# Nanobody designs against a GCP60-like protein

The target is a Golgi resident protein GCP60-like from Entelegynae, possibly a single domain of it: MAATVNGVVDSEENCSKNDICDTESVTCNSLNSSISCNGLGDEFSVSWGFNINELFALATTFLKEKEGKAFHISYKDKLSLVAFTQQVLHGKYVEEKAPPLGYLDVIGRDRRQAWQALGDMSEKDAKKGFINLLNSICPLFRPFVLAHKCHLEELERKRKEEEEMKRLEEEEERRMLLEEEKLKLEEEEKQRLEKERQKQSHQ

The starting nanobody (both chains are numbered sequentially, with no antibody scheme): QVQLQESGGGLVQAGGSLRLSCAVSGITVSNYFLYWYRQAPGKQRELVAIIKIDGSTLYADSAKGRFTISRDNTKNTVYLQMDNLKPEDTAVYYCNADDGLSEYWGQGTQVTVSS

Predicted complex (target, then binder):
Amino acid sequence: MAATVNGVVDSEENCSKNDICDTESVTCNSLNSSISCNGLGDEFSVSWGFNINELFALATTFLKEKEGKAFHISYKDKLSLVAFTQQVLHGKYVEEKAPPLGYLDVIGRDRRQAWQALGDMSEKDAKKGFINLLNSICPLFRPFVLAHKCHLEELERKRKEEEEMKRLEEEEERRMLLEEEKLKLEEEEKQRLEKERQKQSHQ
Amino acid sequence: QVQLQESGGGLVQAGGSLRLSCAVSGITVSNYFLYWYRQAPGKQRELVAIIKIDGSTLYADSAKGRFTISRDNTKNTVYLQMDNLKPEDTAVYYCNADDGLSEYWGQGTQVTVSS
């Protein structure tokens, strides 16, 4: 697992060629420290390129930024998405953690019912539920994730270019210092020989 | 980009009527629960009326029988018809849209009912 990725770090990915990320499958190794390998990781890393926590964060960002624009989400699906978020943040429904109900609060009552319906669902399963529901109803979600992946790969490519430029600059500085030292030693030797020539002329 | 603009407020004598309008842009009113709230000076904001996504309505006790919430989906506008107005109805009235995920408020319109 780890050995596979270490061998290919420098020669990867050409997302910049067409502004659409390459559809080649991602190997088990992490592109950065936050992506876990699939042997002990999760099912999303292979198909999406992000672990469940990263993908859940992208899903919530997508919903926040894109809701009400190029697509429609039914009220029932909105209740489900909010319920999954409540389960992630607070776990199993507990009345003390629920927002207080206002007067004639029909949405609040519906939200409580939707959260209650998740029962003992684990945090992991709630994140998975959110991601899967969003993906099933919002066809722009997967392109959004791919665009984000391409952006991160572009930043990594630029970082590697900057490191290479810094390495080359350091190598040139080292070369220049060695050349300066060589010239200094040559000048010292020239002066030493001149002093010896002058001594022989007086003795 | 989402805007709710109330209009139709003003000064009216007790027993009179006013019709408030809330022009909505950036969202489609039929996808939202639509509300009228009011806030009198020194008091907390209180619910007046609701029209649900399915078109059914709910009213606060203080509004029942006197106020009617409605919507016109073709004009993307919400209305509050207020009849038999009383001095205690004096308040700033606010339009609100909520779909269970996002919530938007208008700026409010003043209604003053004189005795």

Every structure and binding outcome here is a computed prediction, and nothing has been measured.

## CDR3 beside the target's Glu67 and Arg111

Assuming the binder acquires S102E, the predicted complex is about as stable as before. Ser102 in CDR3 hydrogen-bonds to the target's Glu67, whereas glutamate, which shares that residue's charge, finds no lasting partner. The bond seems dispensable here. The starting design remains the current lead.

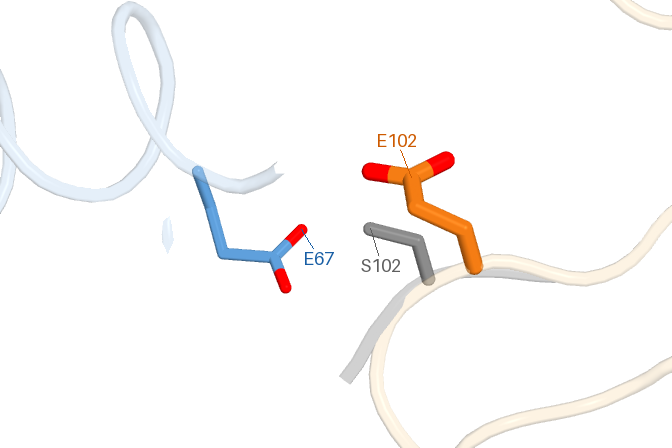
S102E near the target's Glu67, with the old side chain gray, the new one orange and target residues blue. Throughout, dashed lines are the polar contacts of just the one model drawn; the discussion ignores those that don't recur across predictions.

The G100Y variant is predicted to bind the target far worse. Gly100 in CDR3 makes a backbone hydrogen bond to the target's Arg111, and with tyrosine there the binder has no reliable placement. The loop, as it sits in this design, may not accommodate a large ring. The swap is set aside.

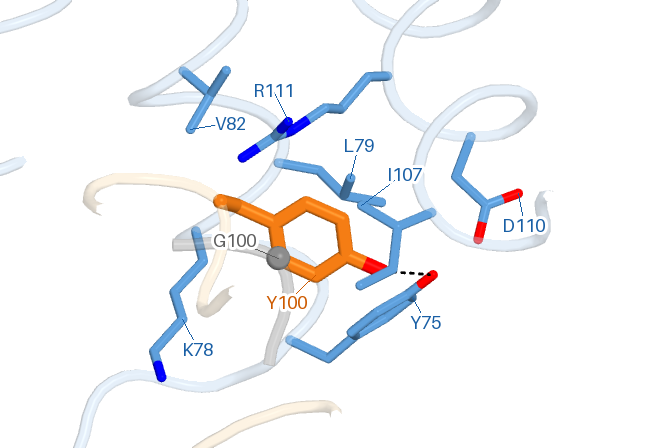
G100Y with the target's Tyr75, Leu79, Ile107, Asp110 and Arg111.

According to the prediction, G26N+G100Y+Y104F makes the binder much worse at holding the target. Neither Gly26 in CDR1 nor Tyr104 in CDR3 has a lasting contact in the current lead, and the variant's position is uncertain. G100Y alone does similar damage, so this says little about the other swaps.

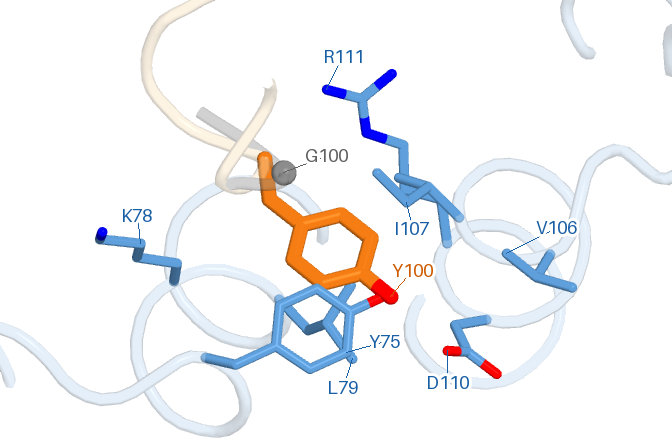
G100Y overlaid on the earlier design's pose, near the target's Tyr75, Ile107 and Arg111.

## The face toward the target's Tyr75, Lys78 and Ile107

With Y35W+L58F+Y59D, the complex is expected to be far less stable. All three original residues only graze the target: CDR1's Tyr35 at Val106 and Ile107, and CDR2's Leu58 and Tyr59 at Val106 and Leu104, respectively. No dependable binding geometry emerges, and the two larger rings cannot be judged separately from the new charge.

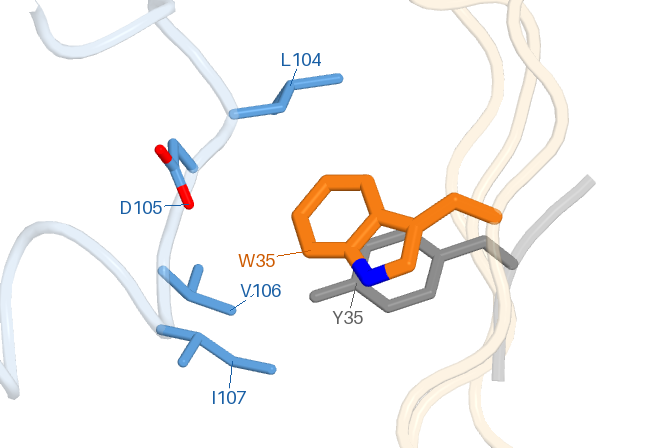
Y35W beside the target's Leu104, Asp105, Val106 and Ile107.

The G100Y+S102E+Y104F variant binds far worse in the model. The current lead's hydrogen bonds to the target's Arg111 and Glu67 involve two of these CDR3 positions, and the variant cannot be placed with confidence. G100Y could again account for the loss.

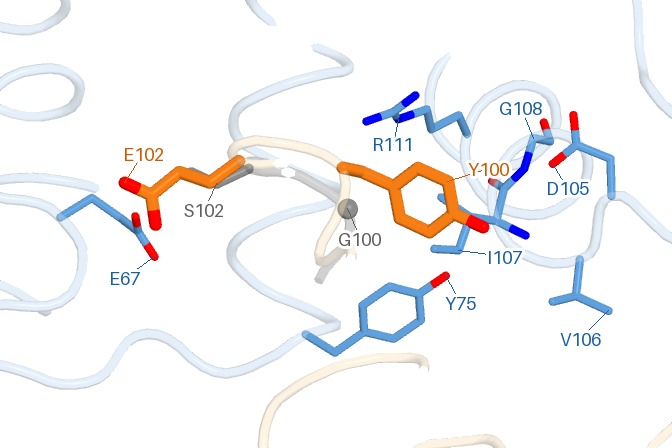
G100Y and S102E overlaid on the earlier design's pose, near the target's Glu67, Tyr75 and Arg111.

The prediction has Y35M+D99Y+S102R greatly weakening the binder's hold. Asp99 in CDR3 rests against the target's Lys78 and forms a salt bridge with it, which tyrosine cannot do. Arg102 could in principle pair with the target's Glu67, but the placement is too uncertain to show that, or what Met35 does. The current lead stands.

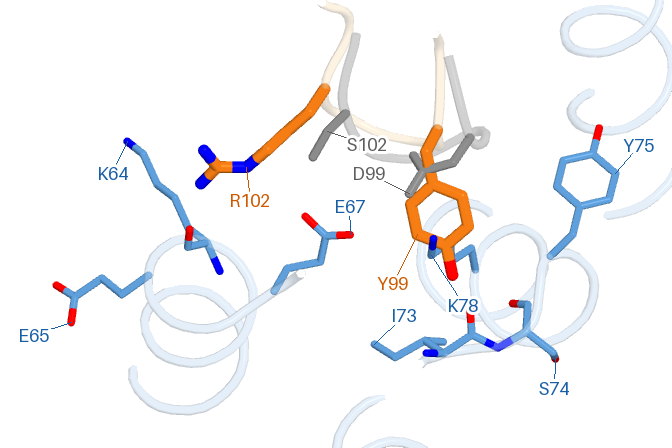
D99Y and S102R overlaid on the earlier design's pose, near the target's Glu67, Tyr75 and Lys78.

Given Y35W alone, the modelled complex is less stable. Tryptophan presses against the target's Val106 and Ile107, which tyrosine only brushes. However, the framework's Leu47 loses its packing with the target's Tyr103, and Asp61 loses its backbone hydrogen bond to that residue. An unfavorable approach of the binder's Asp99 to Glu67 also disappears, without rescuing the design. The extra bulk probably gains local contact at the expense of the wider fit.

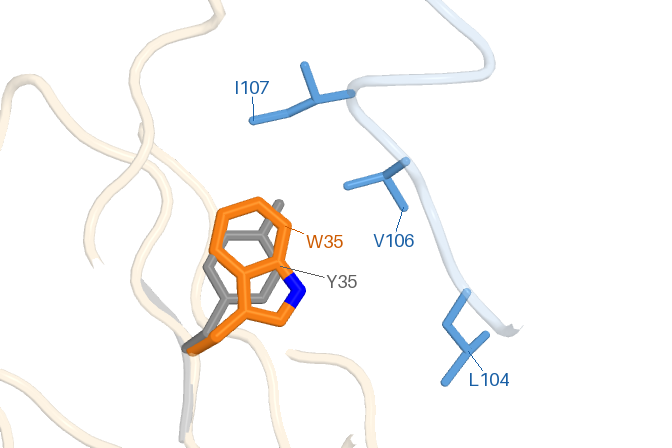
Y35W with the target's Leu104, Val106 and Ile107.

The D99Y variant is computed to bind far worse, with no settled position on the target. The binder's Asp99 lies near the like-charged Glu67, but its salt bridge to Lys78 apparently outweighs that repulsion. This swap could by itself explain the result for Y35M+D99Y+S102R.

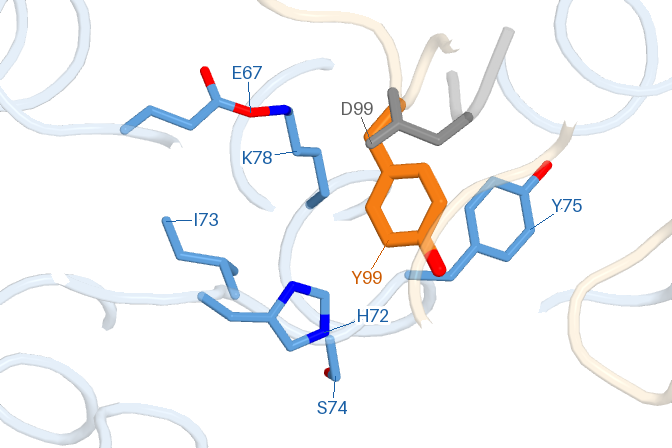
D99Y with the target's Glu67, Tyr75 and Lys78.

By the prediction, F33H leaves the binder much worse at holding the target. Phe33 in CDR1 nestles against the target's Tyr75, Val106 and Ile107, while the histidine variant has no reliable placement. A smaller, more polar ring is probably a poor match for this hydrophobic patch. Phe33 stays.

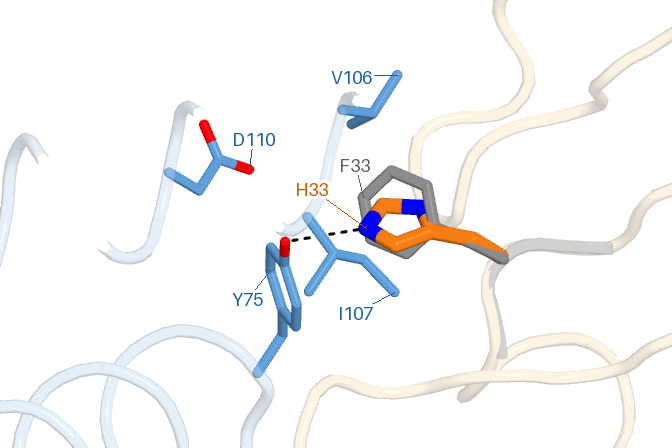
F33H with the target's Tyr75, Val106, Ile107 and Asp110.

If the binder takes on Y35L, the complex is predicted to be more stable. Leucine only grazes the target's Ile107, but the whole binder shifts. Its Asp98 gains a salt bridge to Arg111, and its Tyr104 settles against Glu67. In exchange, the binder's Asn31, Leu47 and Ile53 lose their packing with His72, Tyr103 and Tyr75, respectively. Taken with the tryptophan result, this suggests that less bulk at position 35 lets the nanobody seat better. This design becomes the current lead.

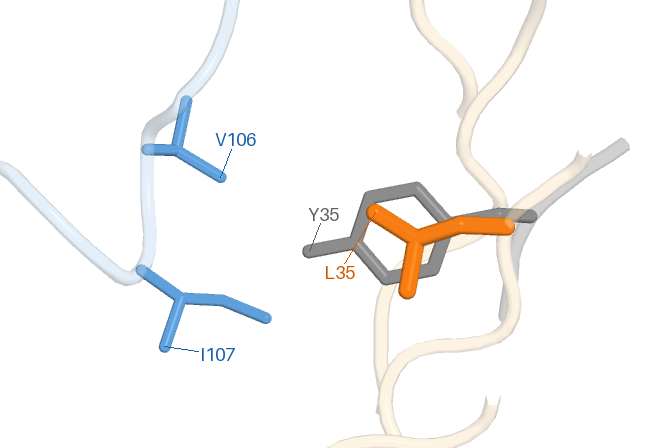
Y35L with the target's Val106 and Ile107.

## The edge of CDR1 and the middle of CDR3

The G26N variant is expected to bind about as well as the current lead. Glycine and asparagine alike only skim the target's Gly68, so this CDR1 position seems too peripheral for the swap to matter. It is not kept.

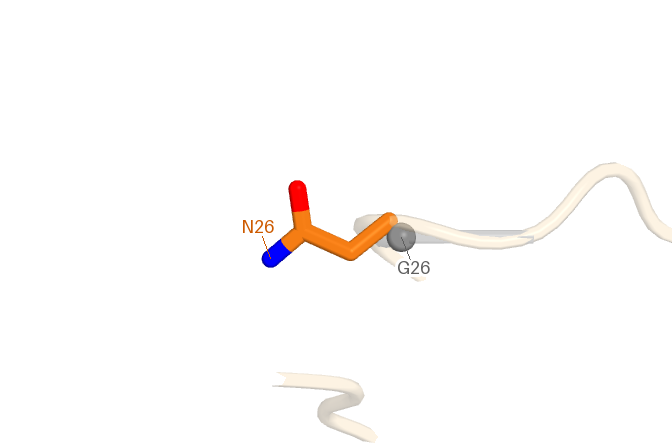
G26N, with no target residue close enough to be drawn.

According to the prediction, G100Y now makes the binder better at holding the target. Tyr100 keeps glycine's backbone hydrogen bond to Arg111, lies against the target's Tyr75, Leu79, Ile107 and Asp110, and hydrogen-bonds to Asp110. A ring with a polar tip suits this mix of nonpolar surface and acid.

Elsewhere, the binder's Asn31 gains a backbone hydrogen bond to Tyr75, Ile53 regains its contact with that residue as Phe33 loses its own, and Leu35 closes in on Ile107. The same swap is very damaging in the starting design, which differs only at position 35, so the shift brought by Y35L plausibly makes room for the ring. Y35L+G100Y is now the current lead.

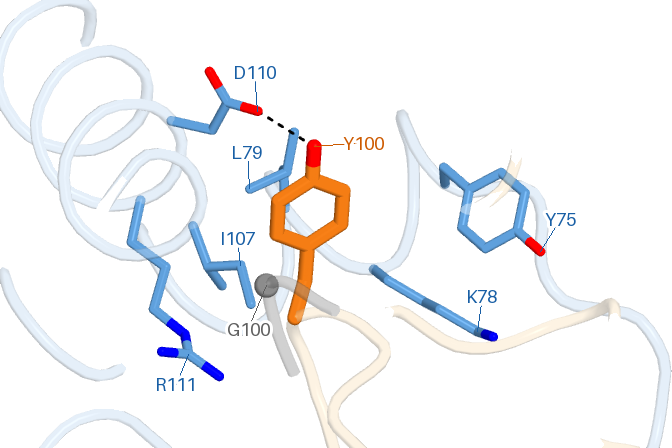
G100Y with the target's Tyr75, Leu79, Ile107, Asp110 and Arg111.

## CDR2 and the end of CDR3

Adding G26N+I53L+S102E gives a far less stable predicted complex. In the current lead, Gly26 skims the target's Gly68, Ile53 in CDR2 leans on Tyr75, and Ser102 has no lasting contact. The variant's placement is unreliable, and this design alone cannot single out a cause.

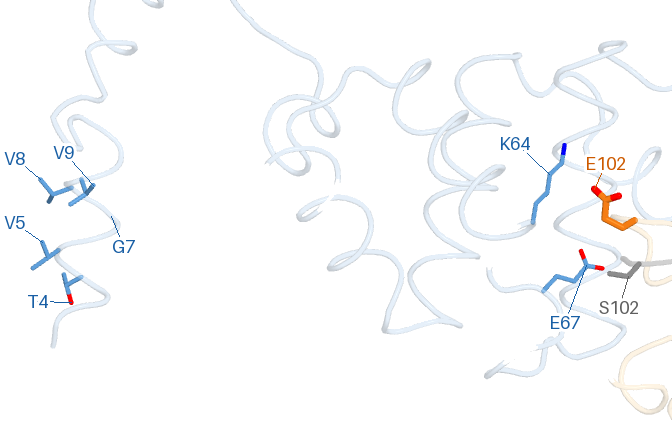
S102E with the target's Val5, Val8, Val9, Lys64 and Glu67.

The S102E variant is modelled as binding far worse, again without a trustworthy position, so this swap could account for the preceding result. It makes little difference in the starting design. The reseated loop may leave less room for an acid near the target's Glu67, though the contacts do not establish this.

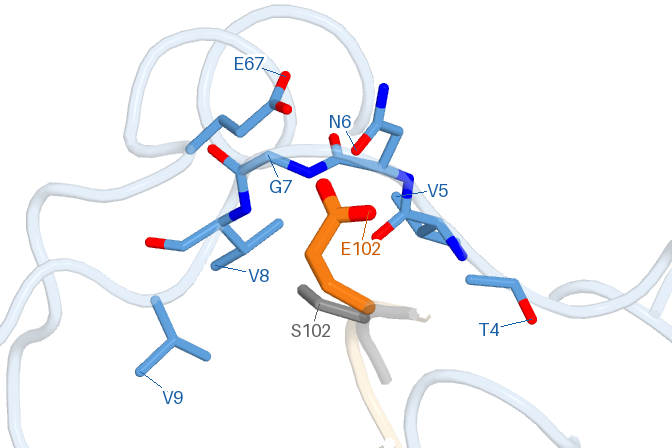
S102E overlaid on the earlier design's pose, near the target's Val5, Val8, Val9 and Glu67.

In the prediction, Y104F makes the binder much worse at holding the target. The binder's Tyr104 now only brushes the target's Glu67 and Gly68, yet removing its hydroxyl leaves the binding geometry undefined. Such light contacts do not explain the loss. The current lead is unchanged.

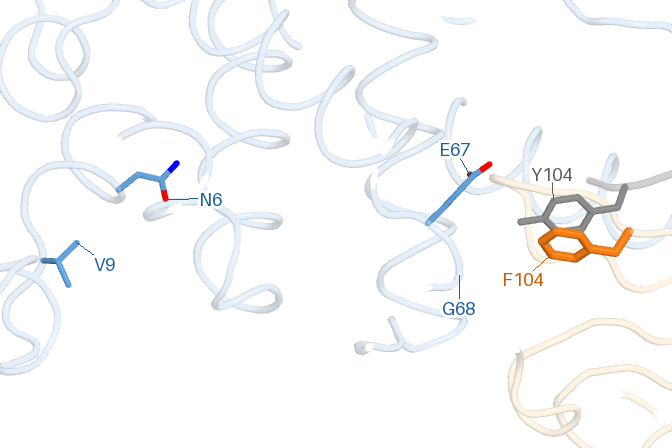
Y104F with the target's Asn6, Val9, Glu67 and Gly68.

Assuming the binder acquires S102G, the computed complex is far less stable and has no dependable arrangement. With no lasting target contact at Ser102 to lose, the cause is unclear. Serine may help shape CDR3, with glycine too flexible and glutamate too large or charged for this lead. Ser102 stays.

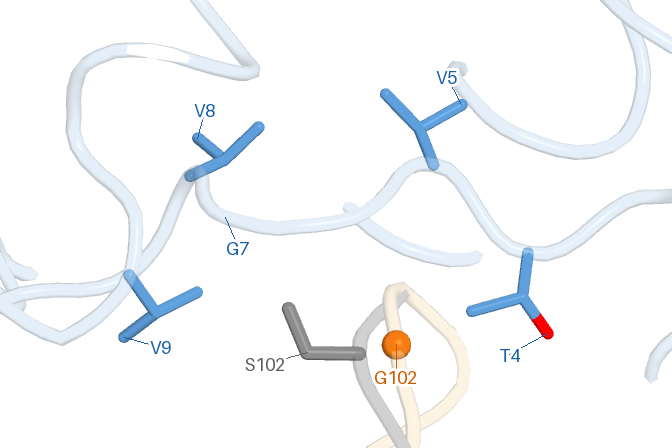
S102G overlaid on the earlier design's pose, near the target's Thr4, Val5, Val8 and Val9.

The I53L+L58E+Y104F variant is predicted to bind the target better. Leu53 keeps isoleucine's contact with the target's Tyr75. Glu58 lies against Leu104, probably through its nonpolar stem, whereas leucine only grazes Leu104 and Val106. Phe104 sits snugly against Glu67 and Gly68, and the binder's Ile27 also comes to rest on Gly68. Since Y104F alone is very damaging, its effect appears to depend on the CDR2 swaps, and no single swap can take the credit. All three are kept.

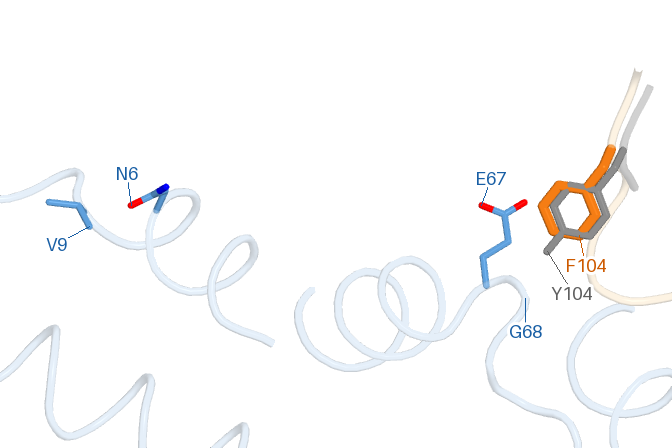
Y104F with the target's Asn6, Val9, Glu67 and Gly68.

## What the predictions favor

The best design overall carries Y35L+I53L+L58E+G100Y+Y104F. It has a confidently modelled interface and is predicted to bind far better than the starting nanobody.

Its sequence: QVQLQESGGGLVQAGGSLRLSCAVSGITVSNYFLLWYRQAPGKQRELVAIIKLDGSTEYADSAKGRFTISRDNTKNTVYLQMDNLKPEDTAVYYCNADDYLSEFWGQGTQVTVSS

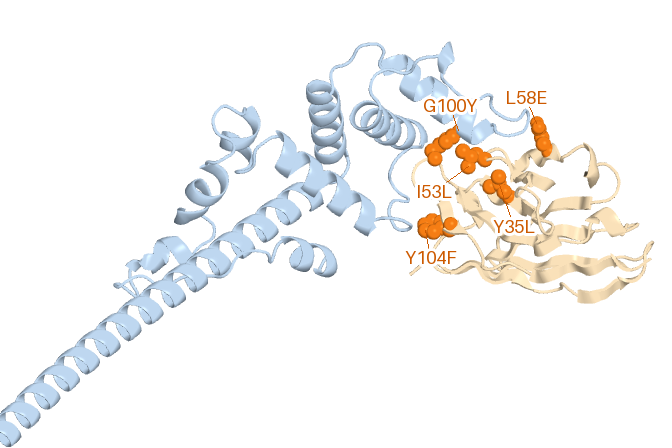
The whole final complex, with the target pale blue, the binder pale orange and side chains that differ from the start as orange spheres.

The predictions favor a CDR3 that combines charge pairing with hydrophobic contact against the target's helices. The binder's acidic Asp98 and Asp99 pair with Arg111 and Lys78, and its nonpolar Leu101 meets Leu63, Lys78 and Val82. Tyrosine at binder position 100 covers Tyr75, Leu79 and Ile107 while hydrogen-bonding to Asp110, but is favored only with the smaller leucine at position 35.

Around this core, the models favor nonpolar side chains: the binder's Phe33 and Leu35 on the target's Ile107, Leu53 on Tyr75 and Leu47 on Leu104. Backbone hydrogen bonds link the binder's Asn31 to Tyr75 and Asp61 to Tyr103. Beside the target's Glu67 and Gly68, the models favor a small serine at binder position 102, and Phe104 only in the company of Leu53 and Glu58.

The predictions argue against tryptophan at binder position 35, histidine at 33, trading the acid at 99 for tyrosine, and glutamate or glycine at 102 once Leu35 and Tyr100 are in place. They also warn against judging a swap in just one background, since both G100Y and Y104F fare very differently as the rest of the binder changes.